# Side-chain substitutions in a minibinder against an SMc04008-like domain

The target is an SMc04008-like domain-containing protein from Alphaproteobacteria.

Target sequence: MAQSPDPLDQLDDAVAAAAFRRLVRHLRHRHDAQNIDLMGLSGFCRNCLADWIRDAGYDGDKAEARELIHGMPQDEWKATRQTPATQEQLDRMEASLKKNRVD

Starting binder sequence: MEEMLRELRELRRRILRLMRELREEAERRAGPDSPEARRVRRMIGSIKIRVDYYVDEFQNPEEFEYIRETLRERERRLRERIEEVRREHP

This is the structural model for those sequences.
């Protein structure tokens, strides 16, 4: 173990899982918060959550994980919820991602 | 639209291959716990998220040329970075 214990690591798995499910459902409801805007604000988006559950052991493929997180197939989300990104949004995403921790 | 997506996906495949090569070279030559390897992993993570966004969220054909050129620039930068690692850590 390369780091000191973080109190978050002691959080009961069932409590963490319930909170995560609440987060995902909240993000589905708040579809006005576009993935591009989440990327620009915080360096992650719904697609990142899909990647993280796969990293944690979910055995579905990329499309299945994205459907799980979005609550619908990603093509349907793109058609019904997503607006095209502007150059300003793309530039903000580019700047934001430079700040991410990556290991 | 299908041809545009095919080209973007092929660009992503090349970029992902270069990212793996860069990580492997940095870890082998400088050590997996070295500052160089940490910087490389940070760079790769940022590039991967960005590249996946551009390819998977692609929606507007008018953006194709911008996205393609952005991905090509990332590919060029990765190739340059690989050579820099080799040069700096023979």

All structures and effects on binding described here are computed predictions, not measurements.

## The face toward target residues 93 to 103

Round 1 makes the substitution R50L in binder helix 2, where the arginine lies against the target's E94 and L97 and forms a salt bridge with E94. When R50L is introduced into the starting design, predicted binding is greatly improved. The leucine touches both residues and also the target's M93, suggesting that this patch suits a nonpolar side chain better than a charged one. The variant becomes the parent, the baseline until another surpasses it.

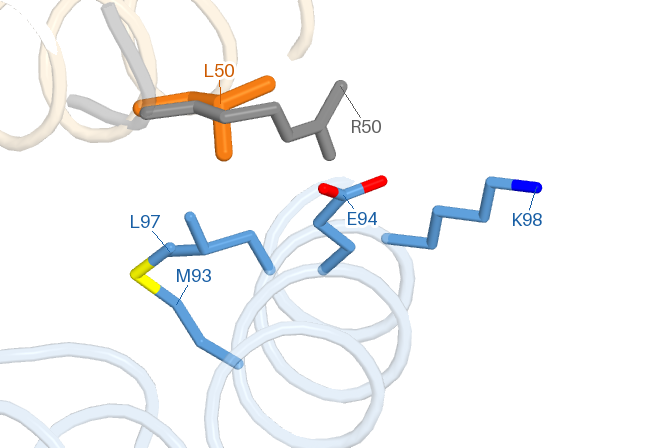
R50L, with the old side chain in gray, the new one in orange, and target M93, E94, L97 and K98 in blue. Only one of the repeated predictions is pictured each time, with dashes for its possible hydrogen bonds; the text goes by what most predictions agree on, which may be fewer bonds.

Round 2 tests R42H in helix 2, replacing an arginine that contacts the target's R101 and pairs with its D103. Set against the parent, the variant is predicted to bind less well. Histidine makes a hydrogen bond to the backbone of target K98 instead. Shorter and mostly uncharged, it probably cannot compensate for the lost salt bridge, and R42 stays.

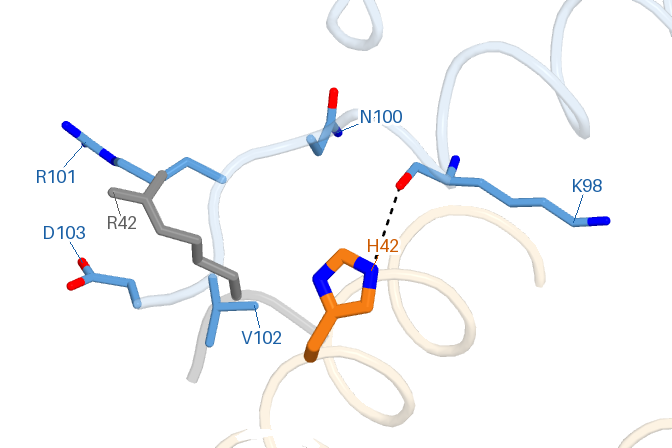
R42H beside target K98, R101 and D103.

Round 3 makes R77E in helix 3, where the arginine has no lasting contact with the target. With the parent as the baseline, R77E raises predicted affinity sharply. The glutamate forms a salt bridge with target R101, although binder L50 and R74 lose their contacts with target E94. Reversing a positive charge near a target arginine plausibly turns repulsion into attraction. R77E is carried forward.

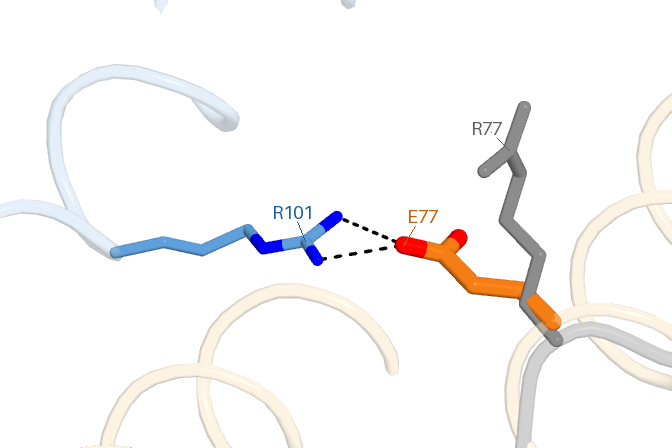
R77E beside target R101.

Round 4 introduces S46R in helix 2. The serine hydrogen-bonds to the backbone of target L97 and rests against target R101. According to the prediction, S46R makes the binder much worse at holding the target. The arginine touches target L97 and K98, but the hydrogen bond disappears, as do the salt bridges from binder R42 and E77. Its bulk may disturb these neighbours, and the parent keeps S46.

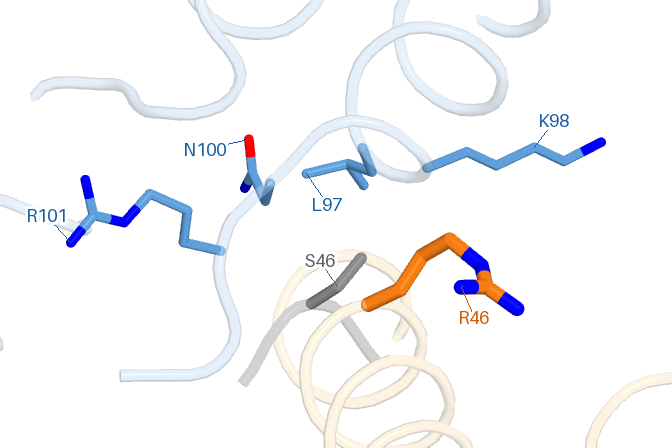
S46R beside target L97, K98 and R101.

In round 5, consider P35E, at a helix 2 position with no persistent target contact. It tends to leave modelled binding alone. The glutamate likewise finds no partner on the target, which probably explains the result, and it is not retained.

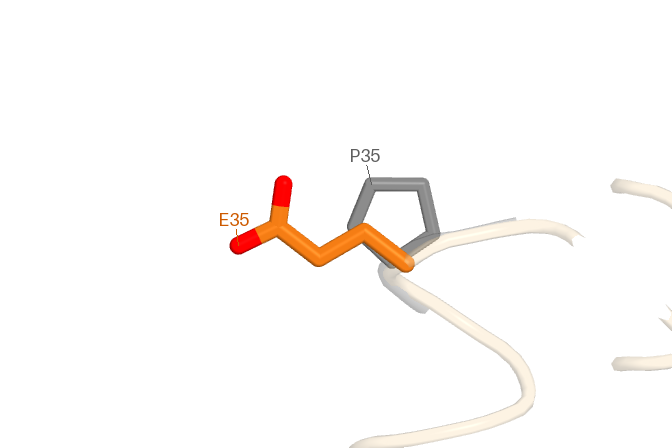
P35E, with no target residue near enough to be drawn.

Round 6 tests S46M, again replacing the serine that bonds to the backbone of target L97. When S46M enters the parent, predicted binding is greatly weakened. Methionine lies against target L97 and K98, while the hydrogen bond and the bridge from binder E77 to target R101 are lost. Because a neutral side chain fares as poorly as arginine, size or the missing hydroxyl is a likelier cause than charge. S46 stays.

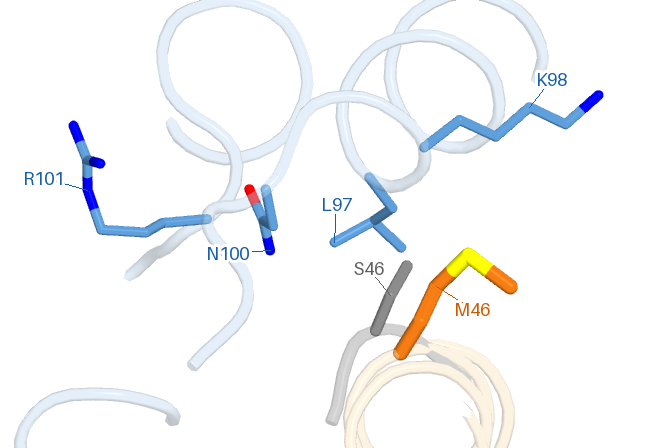
S46M beside target L97, K98 and R101.

## The end of helix 2 and the adjoining loop

Round 7 makes Y54I. This helix 2 tyrosine covers the target's L90, M93 and E94 and hydrogen-bonds to E94. Compared with the parent, the variant shows inferior predicted binding. Isoleucine only grazes M93, so hydrophobic character alone seems unable to replace the reach of the ring and its hydroxyl. The parent is unchanged.

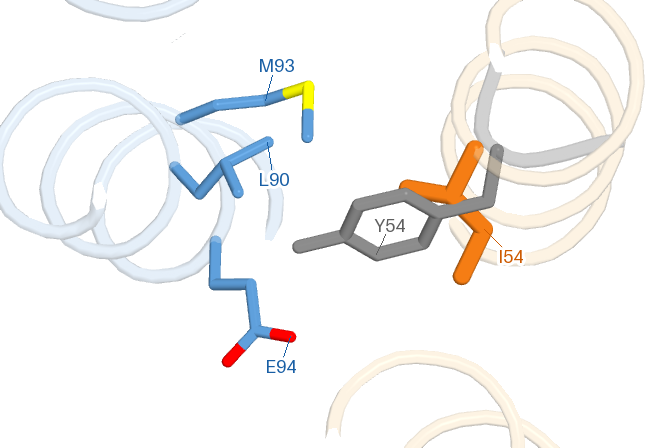
Y54I beside target L90, M93 and E94.

Round 8 combines R42E/Y53F/E57L in helix 2. In the parent, R42 engages target R101 and D103, Y53 lies on target I36 and M93, and E57 hydrogen-bonds to target N47, Q74 and Q82. Relative to that baseline, the combination lowers predicted affinity steeply and is set aside.

F53 keeps the ring's contacts and also touches target N35 and M39. However, E42 meets only target V102, L57 meets only target A85, and binder D56 loses its salt bridge with target K62. The loss of polar interactions is a likely cause, although no single substitution can be blamed.

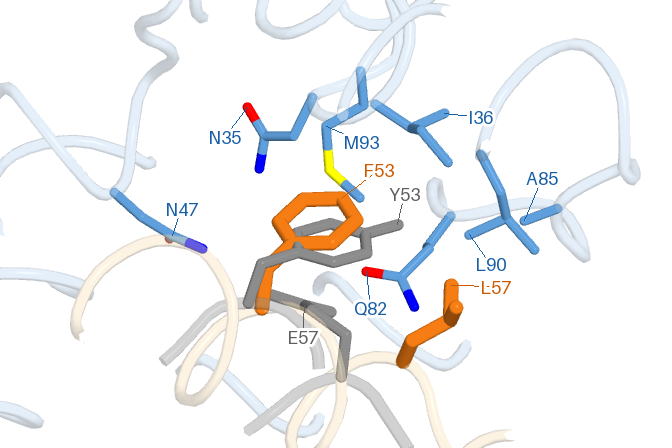
Y53F/E57L among target N35, I36, N47, Q82, A85 and M93.

Round 9 introduces Q59E/E63Q/T70V. Loop residue Q59 only brushes target K78, while in helix 3, E63 grazes target A85 and L90, and T70 grazes target E94. The prediction is that these substitutions make the binder better at holding the target. E59 forms a salt bridge with K78, Q63 hydrogen-bonds to the backbone of A85, and V70 settles against E94, as does binder Y66.

The chemistry is plausible: a carboxylate complements lysine, and an amide can donate a hydrogen bond where glutamate cannot. This round does not separate the contributions, and all three substitutions pass into the parent.

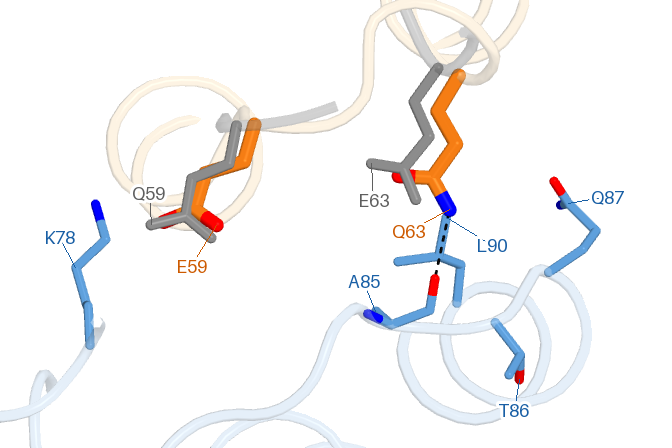
Q59E/E63Q beside target K78, A85 and L90.

## Along helices 2 and 3

In round 10, consider R39N, which replaces a helix 2 arginine in marginal contact with target D103. It tends to leave predicted binding where it was. The asparagine makes only a glancing contact with target R101, so the position appears peripheral. The parent keeps R39.

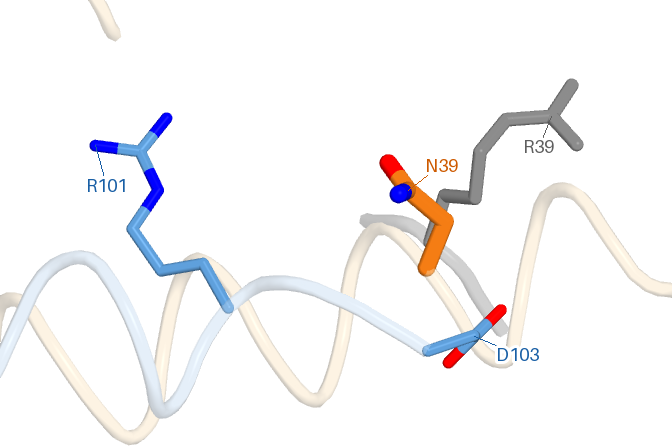
R39N near target R101 and D103.

Round 11 combines R12I/E57K/Q63R. R12 in helix 1 sits near the like-charged target K62, E57 bonds to target N47, Q74 and Q82, and Q63 bonds to the backbone of target A85. When the set is introduced into the parent, computed binding is severely weakened.

I12 has no stable target contact, and R63 keeps the backbone bond while adding target L90. K57 loses the glutamate's hydrogen bonds and scarcely reaches Q82. As in round 8, suspicion falls on replacing E57, but neither round isolates it. None of the three is kept.

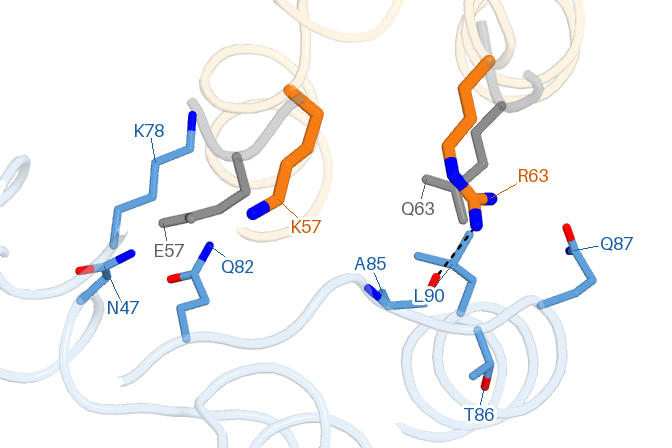
E57K/Q63R among target N47, Q82, A85 and L90.

Round 12 makes S46E/I49Y/Y54R in helix 2. S46 contacts target L97 and R101, I49 nestles among target M39, C48 and L97, and Y54 spans target L90, M93 and E94. Set against the parent, the variant is predicted to be far inferior and is dropped.

E46 forms a salt bridge with R101, R54 forms one with E94, and Y49 hydrogen-bonds to target W52. Yet these positions give up the backbone bond to L97 and their contacts with M39 and M93. The new polar pairs apparently do not repay the loss of close fit, though the individual effects are unresolved.

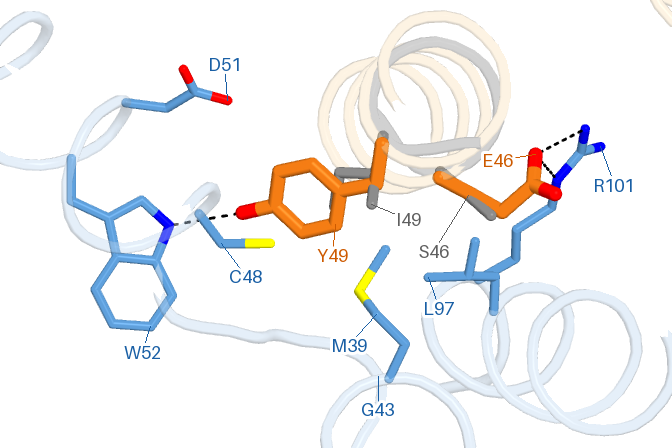
S46E/I49Y among target M39, C48, W52, L97 and R101.

Round 13 tests Y54V, removing the ring that lies across target L90, M93 and E94. With the parent as the baseline, Y54V lowers expected affinity. Valine, like isoleucine, just skims M93 and cannot hydrogen-bond to E94 through its side chain. This supports the inference that short, branched residues underfill the site, and Y54 stays.

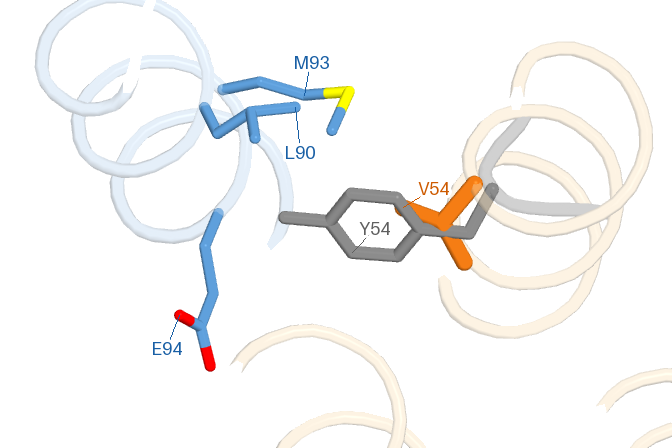
Y54V beside target L90, M93 and E94.

## The rim beside target R101 and E94

Round 14 introduces M43Y in helix 2, where methionine lightly touches target R101. According to the prediction, the binder is no better or worse at holding the target. The tyrosine rests against R101, but binder E77 loses its salt bridge to that residue. The two changes may offset each other, and the substitution is not kept.

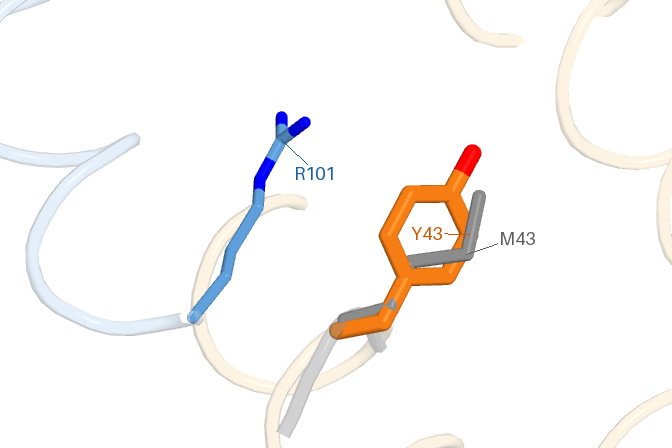
M43Y beside target R101.

In round 15, consider M43L, replacing the same methionine at the edge of target R101. It tends to leave modelled binding unchanged. Leucine makes fuller contact with R101, while binder S46 loses its own. Extra contact from position 43 seems to bring no net benefit, so M43 remains.

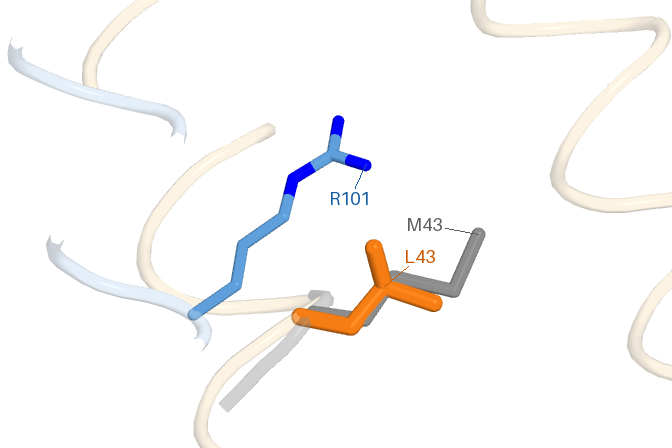
M43L beside target R101.

Round 16 makes V70T, restoring the original helix 3 residue where valine lies against target E94. When V70T is introduced into the parent, predicted binding is essentially unchanged. Threonine hardly reaches E94, so that contact appears dispensable, and the gain in round 9 probably owes more to Q59E, E63Q or both. The parent retains V70.

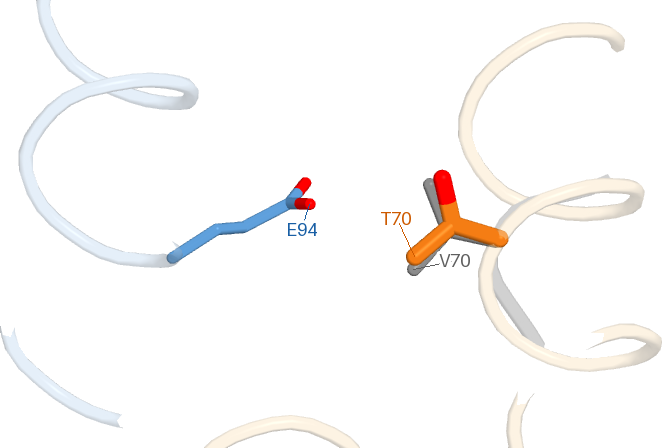
V70T beside target E94.

## The interface as a whole

The best design carries R50L/Q59E/E63Q/T70V/R77E. It is predicted to bind far better than the starting design, and its interface is modelled with confidence.

Final binder sequence: MEEMLRELRELRRRILRLMRELREEAERRAGPDSPEARRVRRMIGSIKILVDYYVDEFENPEQFEYIREVLRERERELRERIEEVRREHP

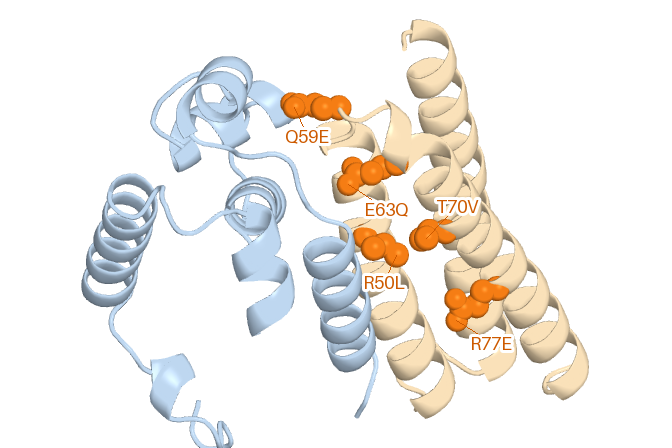
The whole final complex, with the target in pale blue, the binder in pale orange, and side chains that differ from the start as orange spheres.

The predictions favor a nonpolar centre on binder helix 2, with leucine at 50 against target L97 and tyrosine at 54 reaching target L90, M93 and E94. Binder I49 and Y53 extend this surface, although neither is varied alone. Position 46 appears to need a small side chain that can bond to the target backbone, as serine does.

Around this centre, the predictions favor complementary polar groups: arginine at 42 for target D103, glutamate at 77 for target R101, and, taken together, glutamate at 59 for target K78 and glutamine at 63 for the backbone of target A85. The best design also preserves the hydrogen bonds of binder E57 and the salt bridges from the untested binder D56 to target K62 and R66.

They disfavor arginine at binder positions 50 and 77, long side chains at 46, short branched ones at 54, histidine at 42 and, less certainly, replacement of E57. The substitutions tried at 35, 39, 43 and 70 make little difference to predicted binding.